Mutating a minibinder against PurS

The target is the bacterial phosphoribosylformylglycinamidine synthase subunit PurS.

Target sequence: MKAIVYVTLKTGILDPQGQAVHKTLSRLGYDEVEGVRVGKYVEIELSEADVARARERVTAMCRELIANQVIENFRVEVVTEGPGEGPGAGGEGG

Starting binder: GYSVDEMIYFLLEKAREVVEEEDPSEKEIEDAMEEAEEISEKAKTIRQYELVSGAKTELDDLLN

Predicted complex (target, then binder):
């Protein structure tokens, strides 16, 4: 099982990298861009088989280590394998 | 607050306000840059350093 974590700066503070990208896009002629925010993308491979449990555990990892709760927000997605889940999937059935 | 992360939060909040002003005063820019330099000396992580260094760059761009 894989979890994907998106980490971004809180909305009320400057994103210096985002500001630099925005200025460059304006120089290149993309004046419709009103702002840019740049974040981190983290993929976590897990041995956990239960999606709800995986989400809880990764959320805890984000609060404890992966994200800085003073400066950043985070969002967790748990990726299930393809349609109908694999043969080893638990009691939901495909 | 007193943590490095809290100091960075307030720096970035102030820097956003300065960068978004139509005509920020040189004093406002320089005050923010001085604060960024003080925080830079206390940064312990690569992420903290990157944020503070980036803020200094964007503020400095306002001065030329």
């Amino acid at each position: 099982m894989k979890a994907i974590v998106y980490v971004t700066l809180k909305t009320g503070i400057l994103d210096p990298q985002g500001q630099a990208v925005h200025k460059t896009l304006s120089r290149l002629g993309y004046d419709e861009v009103e702002g840019v925010r740049v974040g981190k993308y983290v993929e976590i491979e897990l041995s956990e088989a239960d999606v709800a449990r995986a989400r809880e555990r990764v959320t805890a990892m984000c609060r404890e280590l992966i994200a800085n709760q003073v400066i950043e927000n985070f969002r967790v997605e748990v990726v299930t394998e393809g349609p109908g889940e694999g043969p080893g999937a638990g009691g939901e059935g495909g | 607050g007193y943590s490095v992360d809290e100091m960075i939060y307030f720096l970035l909040e102030k820097a956003r306000e300065v960068v978004e002003e139509e005509d920020p005063s040189e004093k406002e820019i320089e005050d923010a840059m001085e604060e960024a330099e003080e925080i830079s000396e206390k940064a312990k992580t690569i992420r903290q350093y990157e944020l503070v260094s980036g803020a200094k760059t964007e503020l400095d761009d306002l001065l030329n």

Every structure here is a computed model, and every verdict on binding is a prediction drawn from it, not a measurement.

1. Q: In the starting binder, our first working design, helix 3 has Arg47 in a salt bridge with target Glu72, Leu51 against target Leu9 and Ile71, and Ala55 grazing target Pro16. Does combining Arg47→Lys, Leu51→Arg and Ala55→Met raise, lower or preserve binding? A: It lowers predicted binding sharply, leaving no reliable pose. Burying a charge among hydrophobic residues is a plausible cause, though no mutation is tested alone.

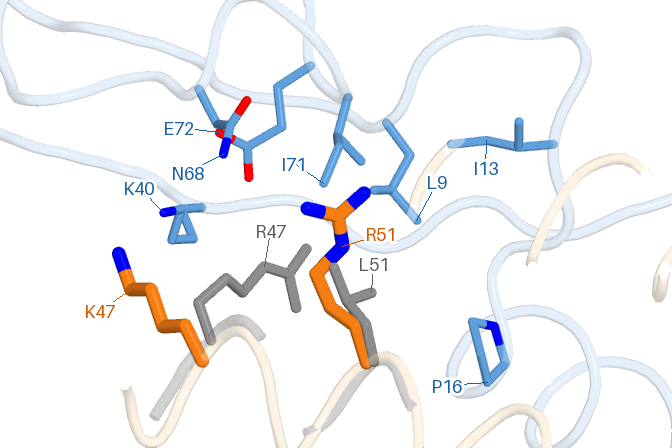
Leu51→Arg and Arg47→Lys overlaid on the earlier pose, with old side chains gray, new ones orange and target residues, including Leu9, Ile71 and Glu72, blue. Dashes in these pictures mark polar contacts in a single prediction; the text goes by what most predictions agree on, which may be fewer bonds.

2. Q: Binder Glu13, in helix 1, brushes target Gly12 and Ile13. Is it true, as my colleague thinks, that Glu13→Lys weakens binding? A: No, predicted binding is comparable, and the working design stays. Lysine makes the same glancing contacts, so the charge here probably matters little.

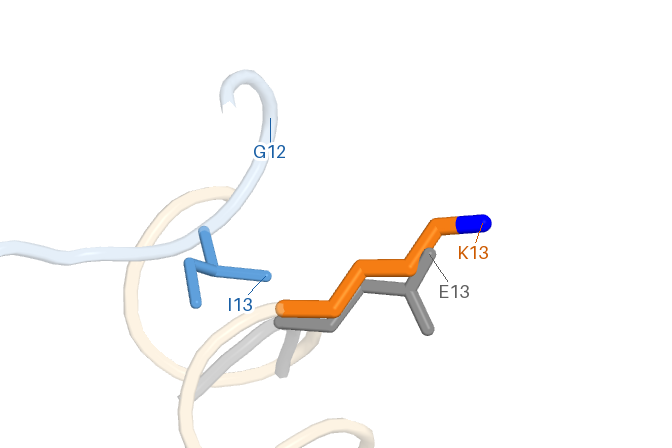
Glu13→Lys beside target Gly12 and Ile13.

3. Q: Can you tell me whether binding gets worse or better when Glu13→Lys is paired with Glu35→Gln, at a helix 2 position lacking steady target contact? A: Better, the model predicts, and this becomes the working design. Neither position changes its contacts, although binder Leu12 now packs against target Leu14. Since Lys13 alone is neutral, Gln35 or the pairing seems responsible, but the contacts do not show how.

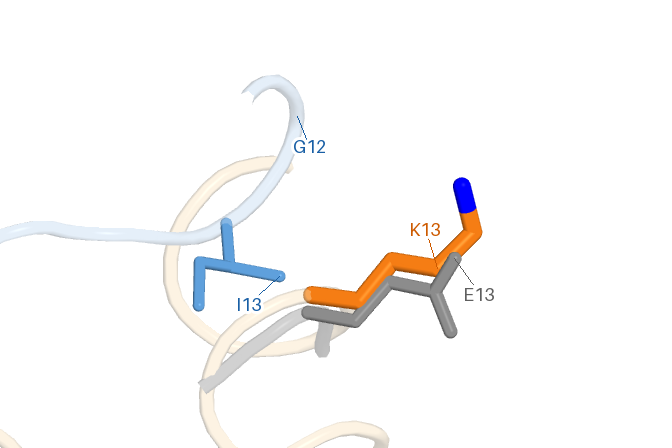
Glu13→Lys in the paired variant, near target Gly12 and Ile13.

4. Q: Binder Leu12, in helix 1, rests on target Ile13 and Leu14 and shares a backbone hydrogen bond with the latter; binder Leu51 meets target Leu9 and Ile71. Do Leu12→Glu and Leu51→Ile raise, lower or preserve binding? A: They lower predicted binding greatly, and the binder cannot be placed with confidence. A carboxylate probably suits this nonpolar surface poorly, though the reshaped side chain at 51 may contribute.

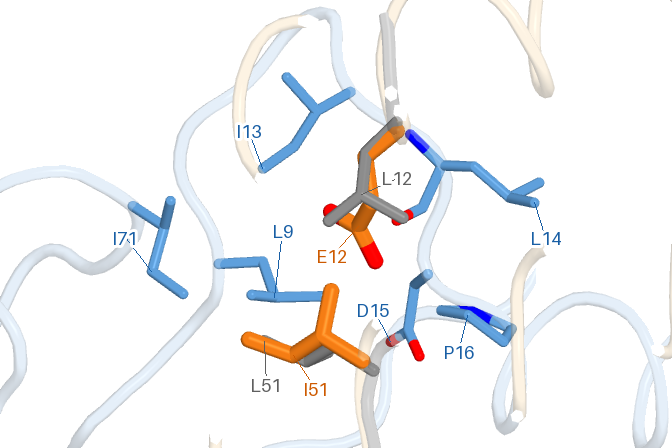
Leu12→Glu and Leu51→Ile overlaid on the earlier pose, near target Leu9, Ile13, Leu14 and Ile71.

5. Q: Binder Arg16, in helix 1, lies along target Gly12, Ile13 and Leu14, while Asp61, in helix 3, forms a salt bridge with target Lys23. Would you agree with my colleague that Arg16→Leu with Asp61→Leu binds more poorly? A: No, modelled binding is comparable, and neither mutation is kept. Leu16 retains the packing, Leu61 only skims Lys23, and binder Glu58 leaves target Leu14. The salt bridge looks dispensable, unless one mutation compensates for the other.

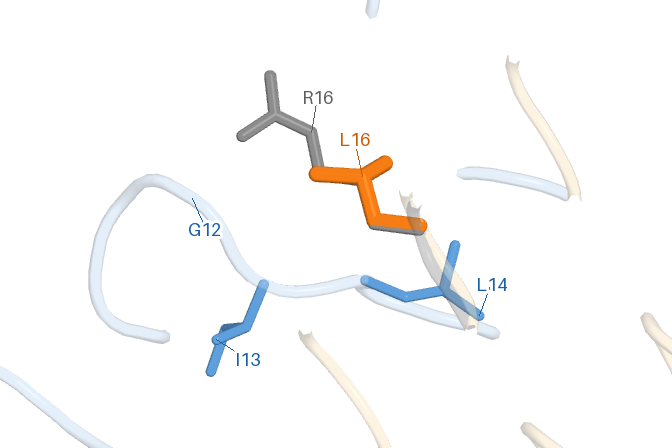
Arg16→Leu beside target Gly12, Ile13 and Leu14.

6. Q: Take the same binder Arg16 and Asp61, plus Leu51 on target Leu9 and Ile71. Does binding get worse or better with Arg16→Met, Leu51→Ile and Asp61→Trp? A: Worse, by prediction. Met16 preserves the packing and Trp61 leans on target Lys23, but Ile51 merely grazes target Pro16 and Ile71, and binder Glu58 loses target Leu14. Looser packing at 51 is a reasonable suspect, though it is not isolated.

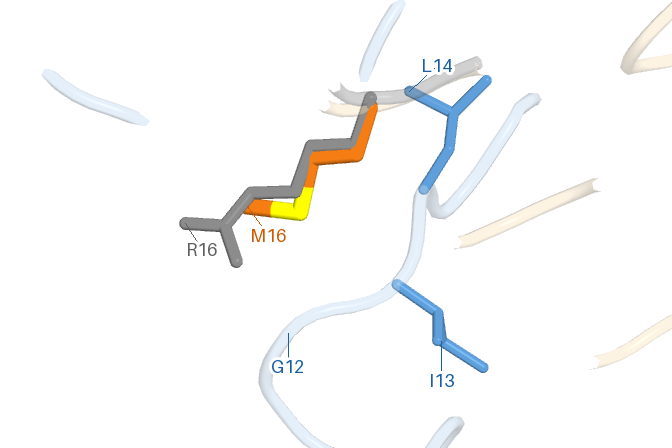
Arg16→Met beside target Gly12, Ile13 and Leu14.

7. Q: In the working design's helix 1, Ile8 has no steady target contact and Lys13 brushes target Gly12 and Ile13. Do Ile8→Lys and Lys13→Arg raise, lower or preserve binding? A: They lower computed binding severely, and no dependable pose emerges. Ile8 does meet target Ile71 in the starting model, so lysine may bring charge too near a hydrophobic patch, but Arg13 cannot be cleared.

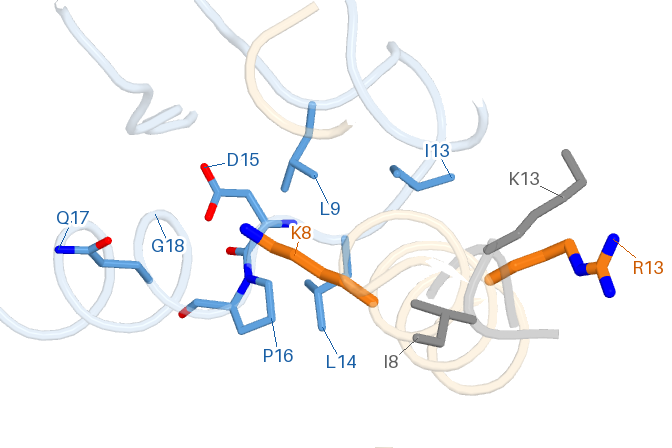
Ile8→Lys and Lys13→Arg overlaid on the earlier pose, near target Leu9, Ile13, Leu14 and Pro16.

8. Q: Binder Arg16 still lies along target Gly12, Ile13 and Leu14. My colleague expects Arg16→Lys to bind more poorly; what is your opinion? A: Predicted binding is about the same, so arginine stays. Lysine covers the same residues, presumably because both side chains offer a long hydrocarbon stem.

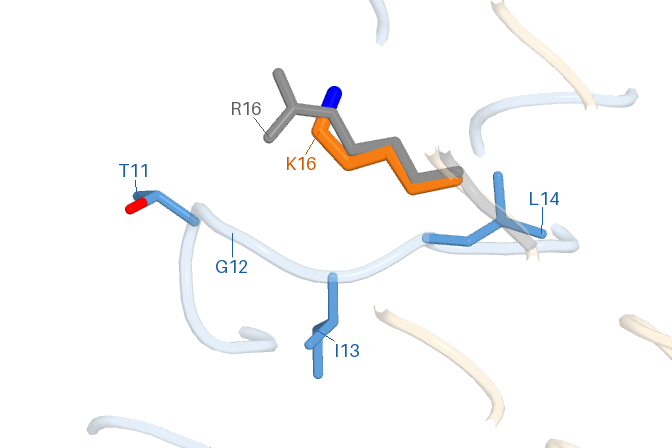
Arg16→Lys beside target Thr11, Gly12, Ile13 and Leu14.

9. Q: Can you say whether binding gets worse or better when Arg16→Lys comes with Arg47→Tyr, replacing the binder's salt bridge partner for target Glu72? A: Better, in the model, and both mutations enter the working design. Lys16 packs as before, and Tyr47 hydrogen bonds to Glu72. Because Lys16 alone changes little, tyrosine probably drives the gain, at least in this pairing, suggesting that Glu72 needs no charged partner.

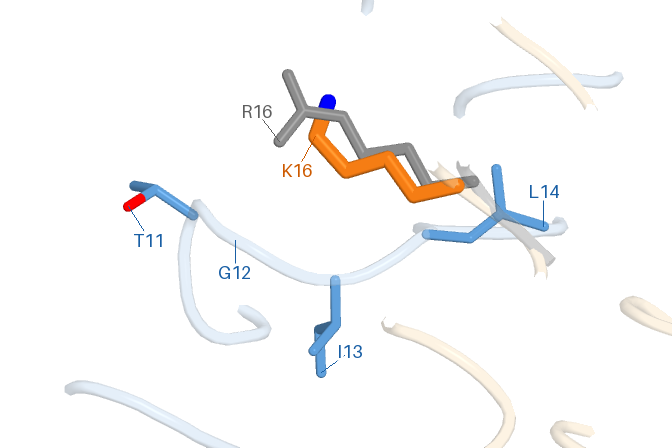
Arg16→Lys in the paired variant, near target Thr11, Gly12, Ile13 and Leu14.

10. Q: Binder Tyr47 bonds to target Glu72, while Val18 in helix 1 and Val52 in helix 3 lack steady target contacts. Do Val18→Ile, Tyr47→Gln and Val52→Ala raise, lower or preserve binding? A: They raise predicted binding, and all are carried forward. Gln47 hydrogen bonds to target Asn68 as well as Glu72, while positions 18 and 52 gain no contacts. Binder Leu51 gains target Pro16, and binder Glu58 trades target Leu14 for Pro16 and Ala20. An amide that can both donate and accept hydrogen bonds may help, as may resettled helices.

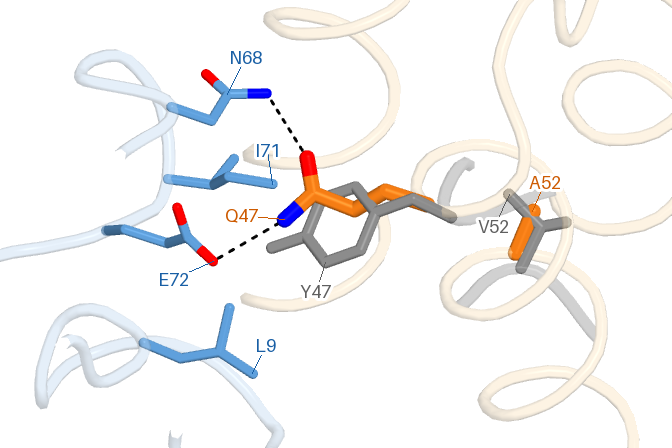
Tyr47→Gln and Val52→Ala with target Leu9, Asn68, Ile71 and Glu72.

11. Q: Binder Ala55 only just reaches target Pro16. Is my colleague justified in thinking that Ala55→Trp weakens binding? A: Yes, predicted binding is far weaker, with no trustworthy pose. There is probably too little room for an indole ring where the two proteins approach.

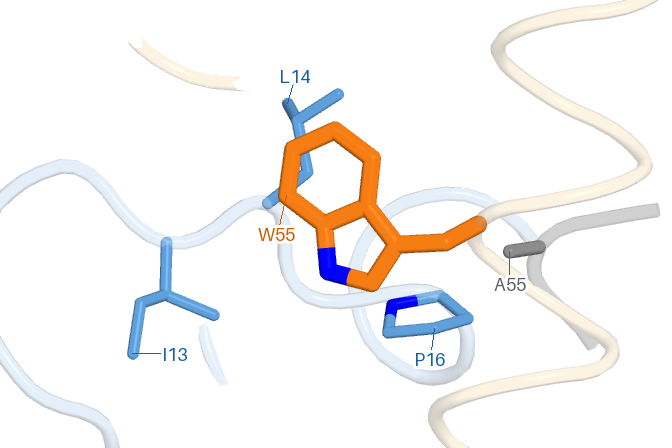
Ala55→Trp with target Ile13, Leu14 and Pro16.

12. Q: Binder Ala15, in helix 1, sits on target Leu14, and Gly54, in helix 3, skims target Pro16. Is binding worse or better with Ala15→Phe and Gly54→Ile? A: Much worse, the model says. Phe15 reaches target Leu14, Pro16 and Gln19, and Ile54 meets target Pro16 and Gln17. Other contacts appear too, but binder Leu12, Leu51 and Glu58 lose their packing against target Leu14, Leu9 and Pro16, respectively. The added bulk seems to displace a better fit.

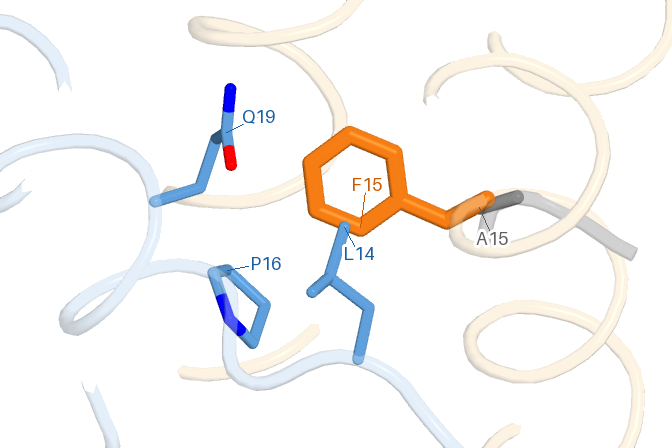
Ala15→Phe with target Leu14, Pro16 and Gln19.

13. Q: Binder Ile46, in helix 3, makes no lasting contact with the target. Does Ile46→Lys raise, lower or preserve binding? A: It raises predicted binding and joins the working design. Lysine makes no lasting contact either, so the interface contacts leave this gain unexplained.

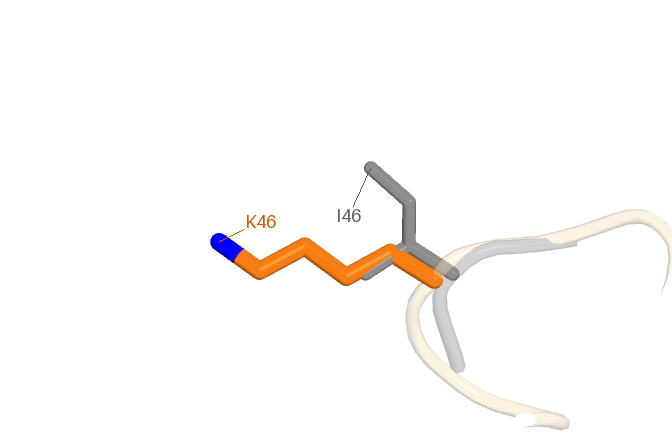
Ile46→Lys, with no target residue near enough to draw.

14. Q: Binder Leu12 now nestles against target Ile13, Leu14 and Pro16. Does Leu12→Val bind more poorly, as my colleague believes? A: Yes, by prediction it does. Valine keeps the backbone hydrogen bond to Leu14 but packs only against Ile13. Among other shifts, binder Lys16 approaches the like-charged target Arg37. Valine is probably too short to fill leucine's place.

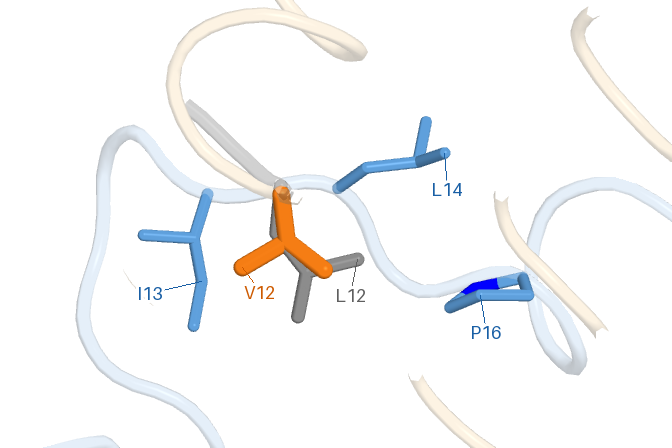
Leu12→Val with target Ile13, Leu14 and Pro16.

15. Q: Binder Gly54 skims target Pro16, while Glu58, along the same helix, lies against target Pro16, Gln19 and Ala20 and pairs with Lys23. Would binding get worse or better with Gly54→Ile and Glu58→Leu? A: Worse, as modelled. Ile54 packs against Pro16, and Leu58 keeps glutamate's packing but cannot form its salt bridge. Either that loss or crowding at 54 could be responsible.

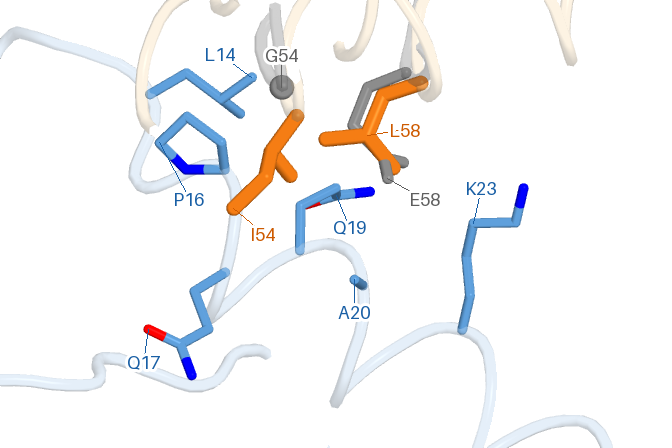
Gly54→Ile and Glu58→Leu near target Pro16, Gln19, Ala20 and Lys23.

16. Q: Binder Ala15 touches target Leu14, and binder Lys16 spans target Gly12, Ile13 and Leu14. Do Ala15→Phe and Lys16→Asn raise, lower or preserve binding? A: They lower computed binding. Asn16 keeps those neighbours and Phe15 adds target Pro16 and Gln19, yet binder Leu51 again loses target Leu9. That loss in both Phe15 variants suggests the ring shifts the binder, though neither tests it alone.

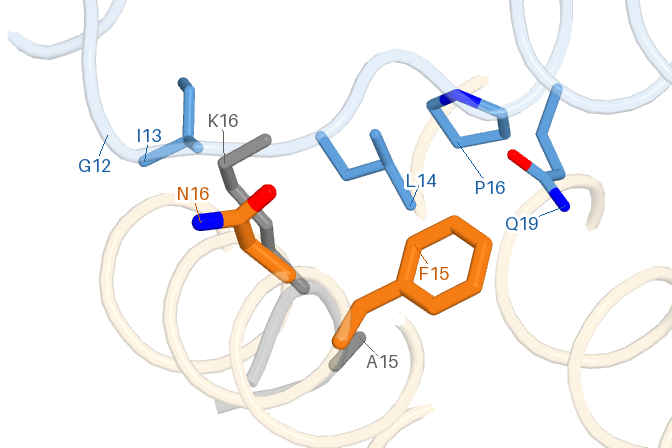
Ala15→Phe and Lys16→Asn near target Gly12, Ile13, Leu14, Pro16 and Gln19.

17. Q: Binder Lys16 covers that same stretch, and Gln47 bonds to target Asn68 and Glu72. Do you share my colleague's view that Lys16→Ser with Gln47→Asn binds more poorly? A: Yes, predicted binding falls. Ser16 loses target Gly12, and Asn47 only brushes target Asn68, Ile71 and Glu72, without the hydrogen bonds. Both side chains are shorter, so lost reach at either is a likely cause.

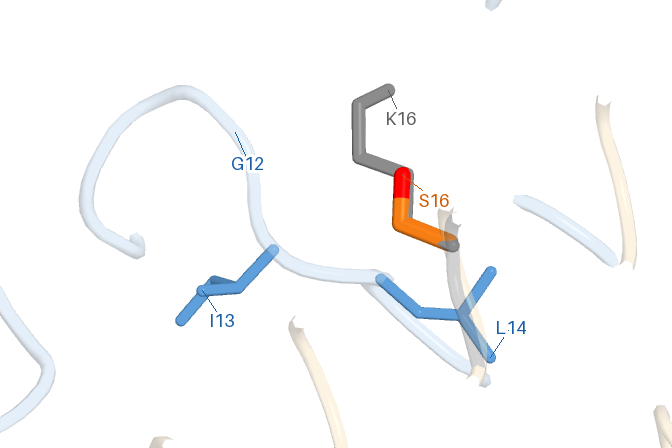
Lys16→Ser with target Gly12, Ile13 and Leu14.

18. Q: Binder Leu12 holds target Ile13, Leu14 and Pro16, and binder Glu58 meets target Pro16, Gln19, Ala20 and Lys23. Can you tell me whether Leu12→Ile with Glu58→Asp makes binding worse or better? A: Far worse, by prediction, with no credible pose to inspect. Both mutations conserve chemical character, so altered branching at 12, shorter reach at 58, or both may be to blame.

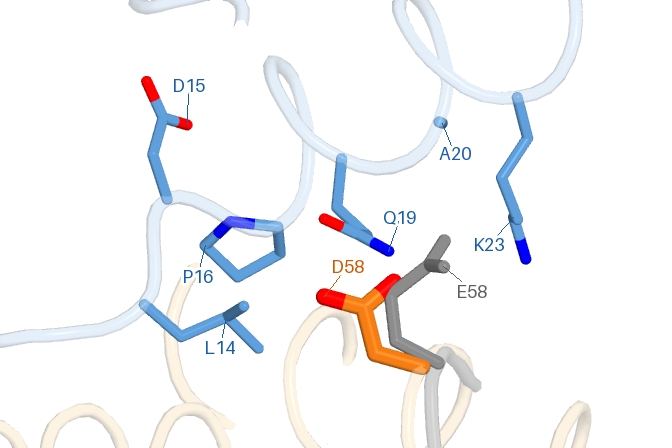
Glu58→Asp overlaid on the earlier pose, near target Pro16, Gln19, Ala20 and Lys23.

19. Q: Binder Val19, in helix 1, lightly touches target Leu14 and Gln19. Does Val19→Ile raise, lower or preserve binding? A: It preserves predicted binding and is not adopted. Isoleucine settles against Leu14, but extra packing here apparently adds little.

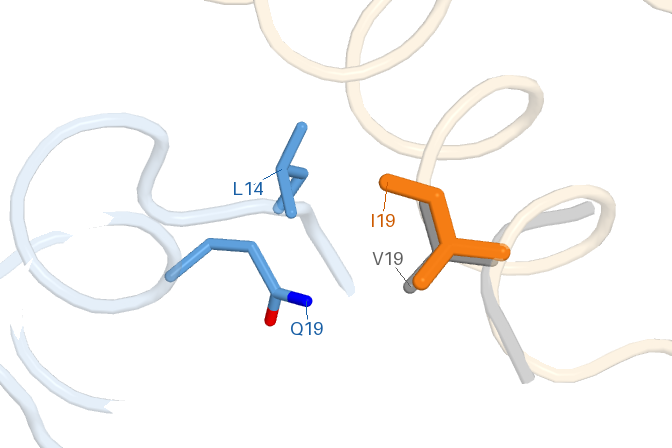
Val19→Ile with target Leu14 and Gln19.

The best design is variant 13, predicted to bind far better than the starting binder. Its net mutations are Glu13→Lys, Arg16→Lys, Val18→Ile, Glu35→Gln, Ile46→Lys, Arg47→Gln and Val52→Ala.

Final binder: GYSVDEMIYFLLKKAKEIVEEEDPSEKEIEDAMEQAEEISEKAKTKQQYELASGAKTELDDLLN

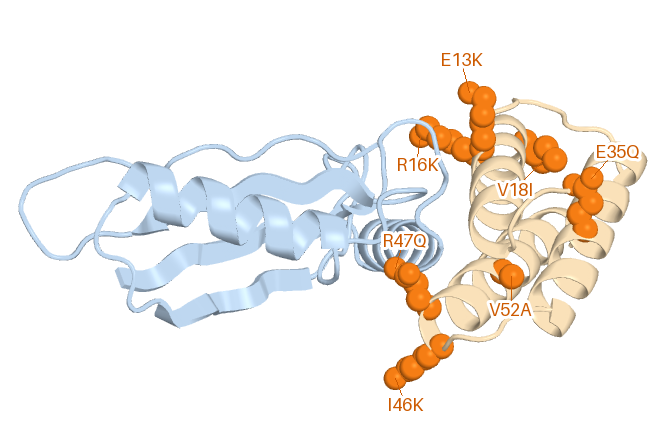
The final complex, with the target pale blue, the binder pale orange and side chains that differ from the start as orange spheres.

What, then, does PurS want from a binder? The predictions favor closely fitted hydrophobic side chains: leucine at binder position 12, against target Ile13, Leu14 and Pro16 with a backbone hydrogen bond to Leu14, and leucine at 51, against target Leu9 and Pro16. Position 16 accepts a side chain with enough hydrocarbon to lie along the target's Gly12 to Leu14 loop, such as lysine or arginine.

Around these, the models favor polar groups with sufficient reach: binder Gln47 for target Asn68 and Glu72, and binder Glu58 for target Lys23. Binder Asp61 also pairs with Lys23 but seems more replaceable. Binder Asp5 meets target Asn68 and Val70, and binder Tyr9 meets target Ile13 and Ile71, though neither is tested by mutation.

The predictions disfavor tryptophan at binder position 55 and valine at 12. With less certainty, because these mutations come in combinations, they also argue against charge at 8, 12 or 51, isoleucine at 12 or 51, bulk at 15 or 54, and shorter side chains at 47 or 58.